The target is the fungal E3 ubiquitin-protein ligase listerin.

Target sequence: MANEVKVLYMVDEESMEIVVKIPSQYPLQSVEVLDIRKVGVPDAMWRAWILSIQHTIASQNGSITEALALFKKNVSLHFEGVEACAICYSIISVVDRSLPSKACRTCHNRFHPSCIFKWFATSHGSSCPLCRSLF

Starting binder: GNFTVKFANFRLLSEEEVEPLRETLRKIRDKDRAAGKGNASLLRIRSMIQDKMSKLPESNPEYIQLKEVLDVVLEQIAQ

Co-folded model of the target and the binder:
């Protein structure tokens, strides 16, 4: 049975989780990183973060602690300053589990792509839901 | 948000886990010695482990496991 490091990050009522499994012959054997749950992060970025953990340990002789500090930094920067979508009032989209990425060019409020698209479709226009300016 | 890192299921290596490790390191040592290379690979492994440990506090569970592995490496070098 191998030791594990569980890494959890809470966003709103959601969480992301990875597990680093430490084999009994570590560091002679590499760690295994398990992708348990991802929220609010594009697939490519998530995969890059996971690979960066393994690269730090295997290629740069970094500690697991050091690799997870880098992971924490990446996660923290990604969510820094993120505010809820003003249409659905959630940070994480229930549709595609993304962050609000579409910004009004006038008031700079951000909306989920699914939320703002639905707004345009139902309002038959392209005005910002908050400031009413052309989006 | 809250970021949490938790070492779970952590325990010291049992003798059942240590014995395969000792066997692996012994084979590495014996191969080098048969090739006239002394303890070359074990010394490289020792340096790798010591470098990782130098970046950690002694209370860290990763440090503790690295120290256990290092002790076995040193045993094999000494024999």
């Amino acid at each position: 049975m191998a030791n594990e490091v569980k890494v959890l990050y809470m966003v709103d009522e959601e969480s992301m989780e990875i597990v680093v499994k430490i084999p009994s012959q570590y560091p002679l054997q590499s760690v295994e990183v398990l992708d348990i749950r991802k929220v609010g992060v594009p697939d490519a970025m998530w995969r890059a973060w996971i690979l960066s953990i393994q690269h730090t340990i295997a290629s740069q002789n970094g500690s697991i602690t050091e690799a997870l500090a880098l992971f924490k930094k990446n996660v923290s920067l990604h969510f820094e300053g993120v505010e809820a979508c003003a249409i659905c009032y959630s940070i994480i989209s229930v549709v595609d589990r993304s962050l609000p990425s579409k910004a009004c060019r006038t008031c700079h409020n951000r909306f989920h792509p699914s939320c703002i698209f639905k707004w345009f479709a139902t309002s038959h226009g392209s005005s910002c839901p908050l400031c009413r300016s052309l989006f | 948000g809250n970021f949490t890192v938790k070492f779970a299921n952590f325990r010291l290596l049992s003798e059942e886990e240590v014995e395969p490790l000792r066997e692996t390191l012994r084979k590495i040592r014996d191969k080098d010695r048969a090739a006239g290379k002394g303890n070359a690979s074990l010394l490289r492994i020792r340096s790798m482990i010591q470098d990782k440990m130098s970046k950690l506090p002694e209370s860290n569970p990763e440090y503790i496991q690295l120290k256990e592995v290092l002790d076995v490496v040193l045993e094999q070098i000494a024999q």

All structures and effects described here come from computation, not from experiment.

Will valine in place of the binder's Leu13 and Leu21, with tyrosine in place of Leu56, let it engage the target more strongly?

Result: No, far less strongly, by prediction. Val13 loses the contact with target Ser24, and Val21 shifts from target Leu28 to Gln25. Tyr56, in a loop, adds hydrogen bonds to target Ser63 and Glu66, but these may not repay the lost nonpolar packing. The starting binder remains the best design so far.

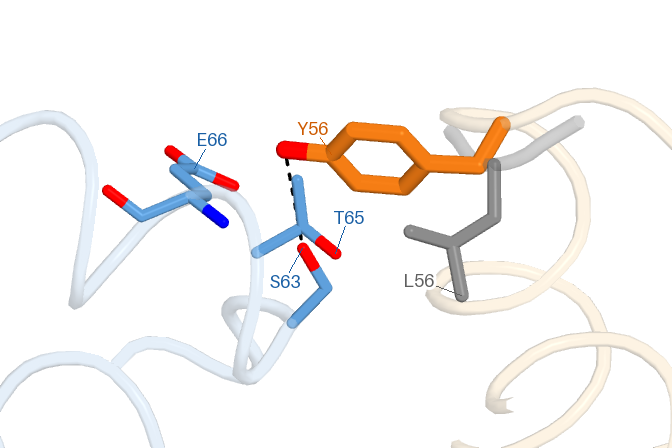
Tyrosine in place of Leu56 near target Ser63, Thr65 and Glu66, with the old side chain gray, the new one orange and target residues blue. Here and below, any dashes link polar atoms that lie close in one sampled model; the discussion ignores those that don't recur across predictions.

Is binding preserved with lysine in place of binder Ala8, glutamate in place of Ile45 and methionine in place of Glu62?

Result: No, predicted binding is greatly reduced. Lys8 brings a positive charge close to target Lys6, and Glu45 sets a negative one against nonpolar target Leu28. Met62, in the third helix, gives up glutamate's hydrogen bonds to target Tyr26 and the Ile64 backbone. Any of these could be costly.

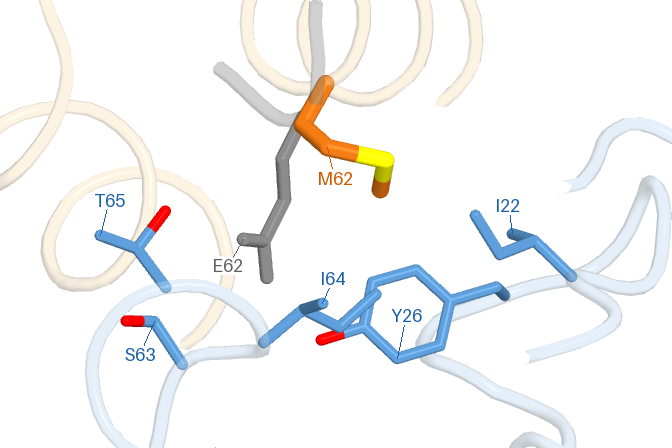
Methionine in place of Glu62, with target Ile22, Tyr26 and Ile64.

If the best design so far acquires methionine in place of Leu56 and phenylalanine in place of Glu62, which way does binding move?

Result: Downward, most likely. Met56 only grazes target Ser63 and Thr65. Phe62 lies against target Val5, Ile22 and Ile64 but cannot make glutamate's hydrogen bonds, suggesting that nonpolar contact is a poor substitute here.

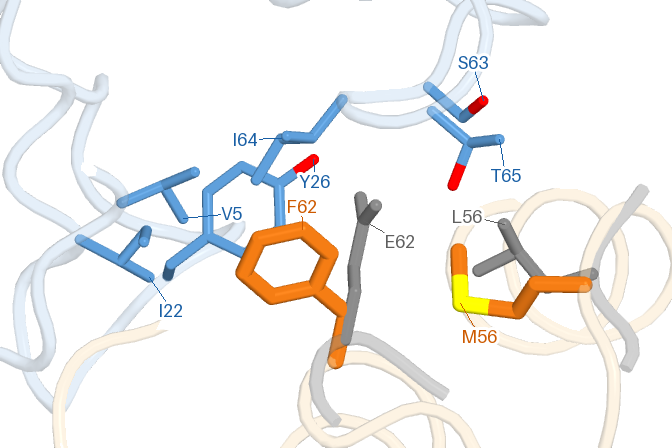
Phenylalanine in place of Glu62 and methionine in place of Leu56, with target Val5, Ile22, Tyr26 and Ser63.

Claim: tyrosine in place of both Phe7 and Phe10 makes a better binder. Agree or disagree?

Result: Disagree; it is predicted to be about equal. In the loop after the binder's strand, Tyr7 keeps the contact with target Val5, while Tyr10 leaves target Asn3 and brushes Met1 and Ala2. Neither added hydroxyl finds a hydrogen bond on the target, and the variant is set aside.

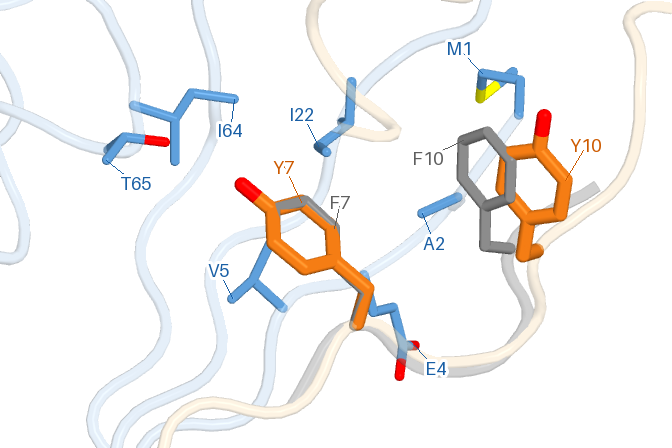
Tyrosine in place of Phe7 and Phe10, with target Met1, Ala2 and Val5.

Does phenylalanine in place of binder Asn2, with leucine in place of Asp51, bring about stronger binding?

Result: No; computed binding roughly matches the best design so far, which stands. Phe2 keeps the backbone hydrogen bond to target Met10 and adds packing there, while Leu51, in the second helix, loses a hydrogen bond to target Asn61. The effects may cancel, or both may be small.

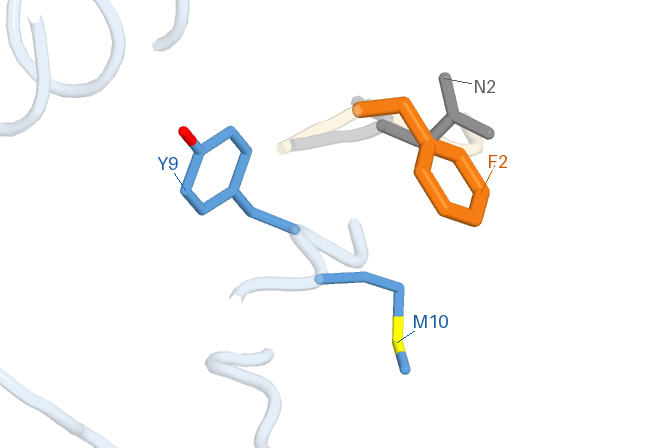
Phenylalanine in place of Asn2, with target Tyr9 and Met10.

Would the binder bind better or worse with proline in place of Ala8 and aspartate in place of Phe10?

Result: Better, by prediction, and this becomes the best design so far. Pro8 rests against target Glu4 without alanine's backbone hydrogen bond, and Asp10 loses the contact with target Asn3. These contacts do not explain the gain. Proline may stiffen the loop in a useful shape, but its effect is not isolated.

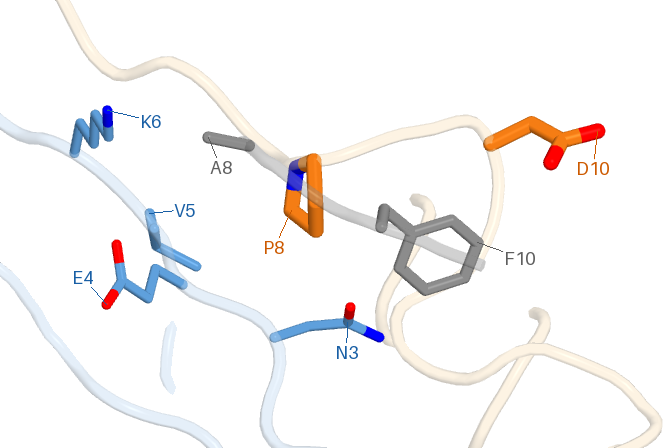
Proline in place of Ala8 and aspartate in place of Phe10, with target Asn3, Glu4 and Lys6.

Will aspartate in place of Asn2 and isoleucine in place of Glu62 let this new binder engage the target more strongly?

Result: No, less strongly in the model. Asp2 keeps its backbone bond to target Met10 but no longer touches Tyr9. Ile62 meets target Ile22 and Ile64, forfeiting hydrogen bonds to Tyr26, Ile64 and Thr65. That polar network again looks hard to replace.

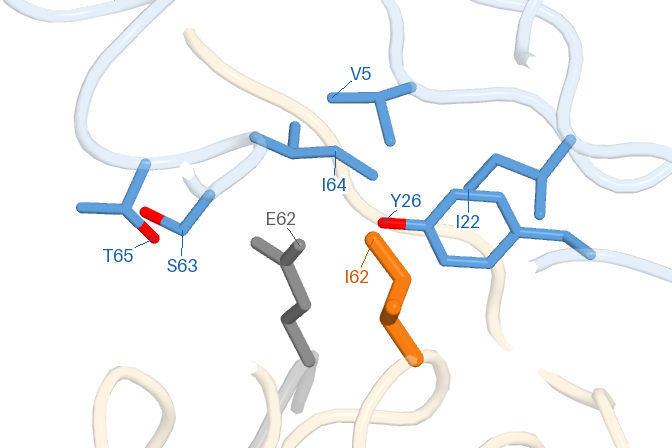
Isoleucine in place of Glu62, with target Ile22, Tyr26, Ile64 and Thr65.

Is binding preserved with alanine in place of binder Leu25 and histidine in place of Lys52?

Result: No, it is predicted to fall. Ala25, in the first helix, seems too short to reach target Leu28. His52 bonds to the backbone of target Asn61 but loses lysine's packing on Pro27 and its bond to the Gly62 backbone. Reach may matter at either position.

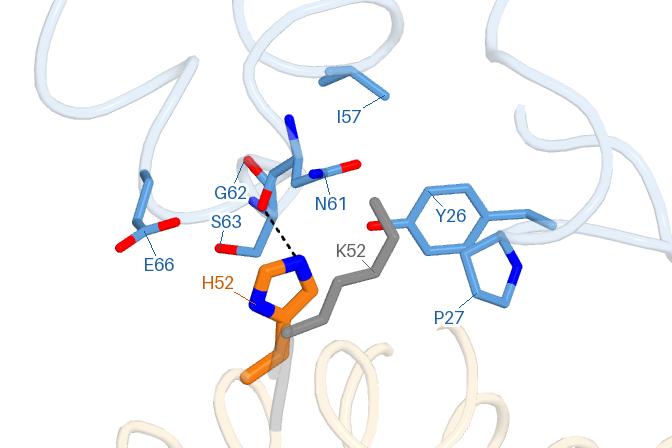
Histidine in place of Lys52, with target Pro27, Asn61 and Gly62.

If the best design so far acquires serine in place of Thr4, glutamine in place of Glu62 and histidine in place of Gln65, which way does binding move?

Result: Most likely downward. Ser4 keeps the backbone pairing with target Leu8, and His65 gains packing and a hydrogen bond at target Tyr26. Gln62 still bonds to target Ile64 and Thr65, but not to Tyr26. Every replacement of Glu62 has lost that bond, hinting that the carboxylate matters, though none is tested alone.

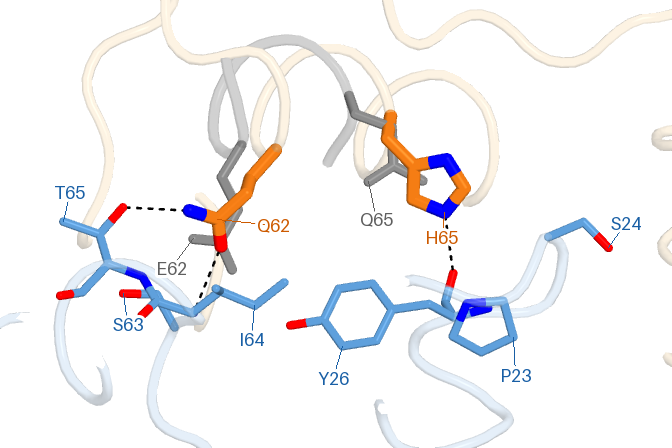
Glutamine in place of Glu62 and histidine in place of Gln65, with target Tyr26, Ile64 and Thr65.

Claim: leucine in place of Phe3, serine in place of Thr4 and isoleucine in place of Glu17 make a better binder. Agree or disagree?

Result: Disagree; modelled binding is about equal, so nothing is kept. On the binder's strand, Leu3 holds target Val7, Tyr9 and Lys72 but misses Phe71 and Val75, and Ser4 still pairs with target Leu8. Ile17 trades a hydrogen bond to target Asn3 for contact with Ser24. A smaller nonpolar side chain appears tolerable at binder position 3.

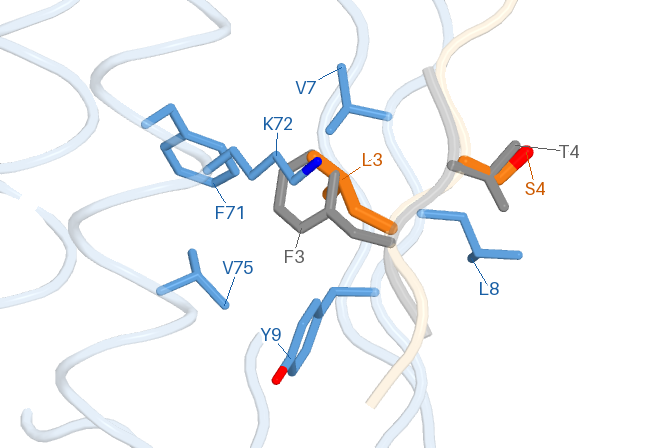
Leucine in place of Phe3 and serine in place of Thr4, with target Val7, Leu8, Tyr9 and Phe71.

Do phenylalanine in place of binder Leu12, valine in place of Glu17 and leucine in place of Ile45 bring about stronger binding?

Result: No, predicted binding weakens. Phe12 loses leucine's packing on target Ile22 and its backbone bond to Asn3. Val17 moves from target Asn3 to Ser24, and Leu45 stays on target Leu28. Since Ile17 made the same trade in a variant that held level, the bulky Phe12 is a plausible cause.

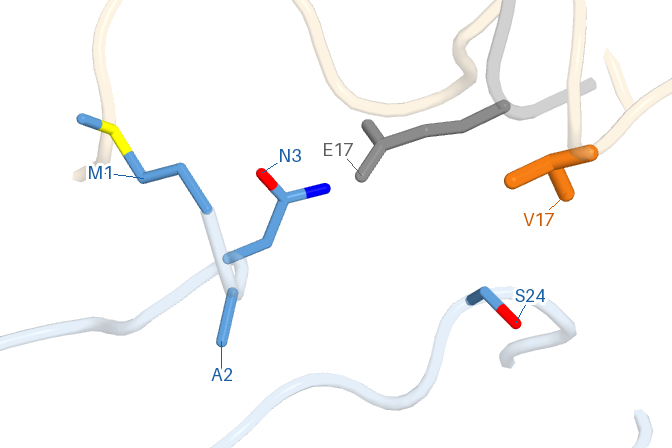
Valine in place of Glu17, with target Asn3 and Ser24.

Would the binder bind better or worse with aspartate in place of both Leu13 and Lys55, and histidine in place of Met48?

Result: Neither; it should be similar, and the variant is dropped. Asp13 loses only a faint touch on target Ser24. His48 stays with target Asn61 but leaves Pro27, and Asp55 turns a salt bridge with target Glu66 into a like-charge pairing. New contacts from binder Phe7 and Arg11 may compensate, or the bridge may contribute little.

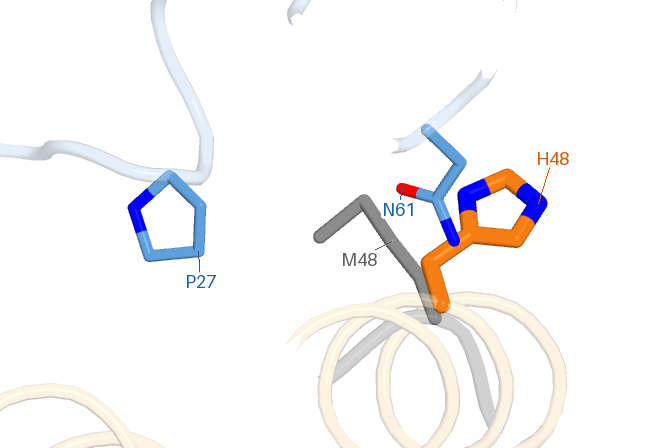
Histidine in place of Met48, with target Pro27 and Asn61.

Will tyrosine in place of Phe7 and phenylalanine in place of Asp10 let the binder engage the target more strongly?

Result: Yes, more strongly by prediction, making this the best design so far. Tyr7 keeps the contact with target Val5. The restored Phe10 lies against target Asn3, where aspartate had no lasting contact, and binder Arg11 regains its backbone bond to Asn3. This suggests that the earlier gain owed more to Pro8 than to Asp10.

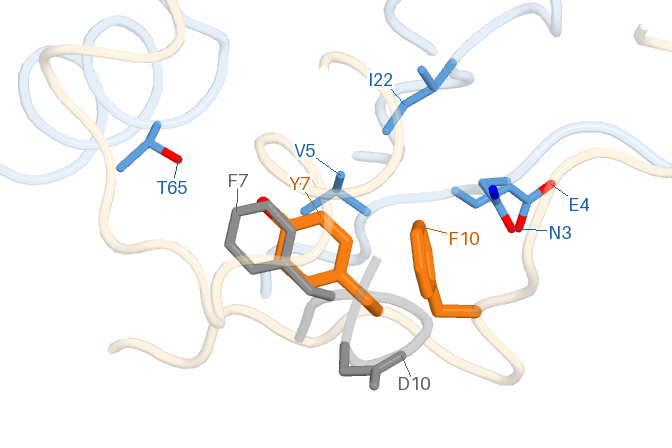
Tyrosine in place of Phe7 and phenylalanine in place of Asp10, with target Asn3 and Val5.

Is binding preserved with lysine in place of binder Asn2 and alanine in place of Pro20?

Result: Yes, it is essentially preserved in the model, though the variant is not adopted. Lys2 loses contact with target Tyr9 but, like the other residues tried there, keeps the backbone bond to Met10. Ala20, in the first helix, forms a backbone hydrogen bond to target Gln25, which proline hardly reached.

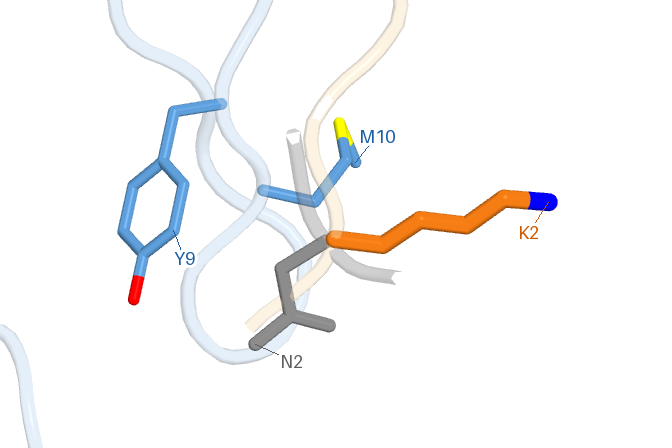
Lysine in place of Asn2, with target Tyr9 and Met10.

If the best design so far acquires glutamate in place of Lys6 and isoleucine in place of Phe10, which way does binding move?

Result: Sharply downward, most likely. Glu6 keeps the strand pairing with target Lys6 and lies against it, but forms no salt bridge despite the opposite charge. Ile10 only skims target Asn3, and binder Met48 and Leu56 lose contacts with target Asn61 and Ser63, respectively. The size of the drop is not well explained.

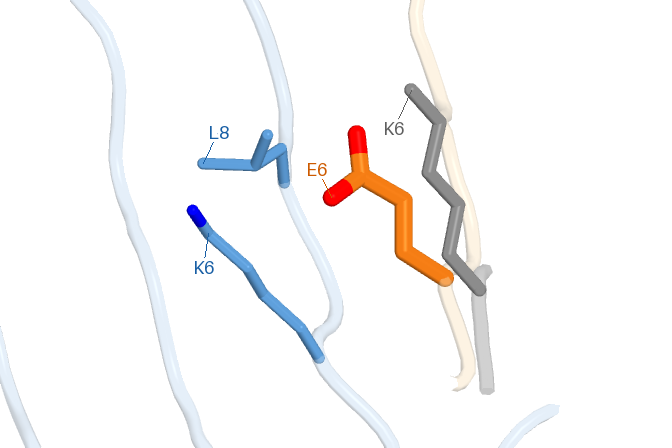
Glutamate in place of binder Lys6, with target Lys6 and Leu8.

Claim: isoleucine in place of Thr4, alanine in place of Pro20 and methionine in place of Ile49 make a better binder. Agree or disagree?

Result: Agree, it is predicted to bind better, and all three are kept. Ile4 retains the backbone pairing with target Leu8, Ala20 again bonds to target Gln25, and Met49 takes over the packing on target Pro27. Isoleucine suits strands and methionine can mold itself to a surface, but no single replacement can be credited.

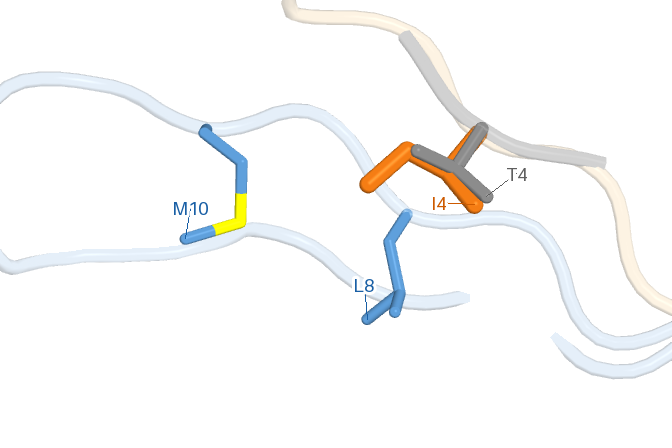
Isoleucine in place of Thr4, with target Leu8 and Met10.

This variant is the best overall and is predicted to bind far better than the starting binder. It carries Ile4, Tyr7, Pro8, Ala20 and Met49.

Final binder: GNFIVKYPNFRLLSEEEVEALRETLRKIRDKDRAAGKGNASLLRIRSMMQDKMSKLPESNPEYIQLKEVLDVVLEQIAQ

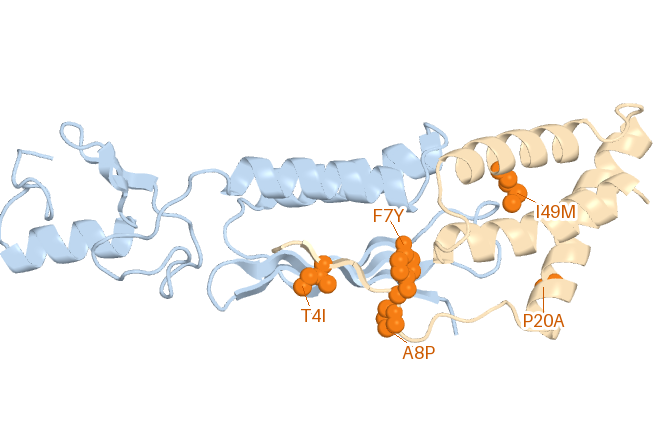
The final complex, with the target pale blue, the binder pale orange and side chains that differ from the start as orange spheres.

The predictions favor a binder whose positions 2, 4 and 6 pair through the backbone with target Met10, Leu8 and Lys6, with a nonpolar residue at position 3 against target Val7 and Tyr9. In the following loop they favor proline at 8, flanked by aromatic residues at 7 and 10. On the helices they favor nonpolar side chains at 25, 45, 49 and 66 over target Pro27 and Leu28, lysine at 52 reaching target Asn61 and Gly62, and glutamate at 62 bonding to target Tyr26, Ile64 and Thr65.

The changes to avoid, all judged from combined replacements, are removing Glu62, shortening Leu21 or Leu25, putting charge against target Leu28, and introducing Lys8, Phe12 or the pair Glu6 and Ile10 into the binder.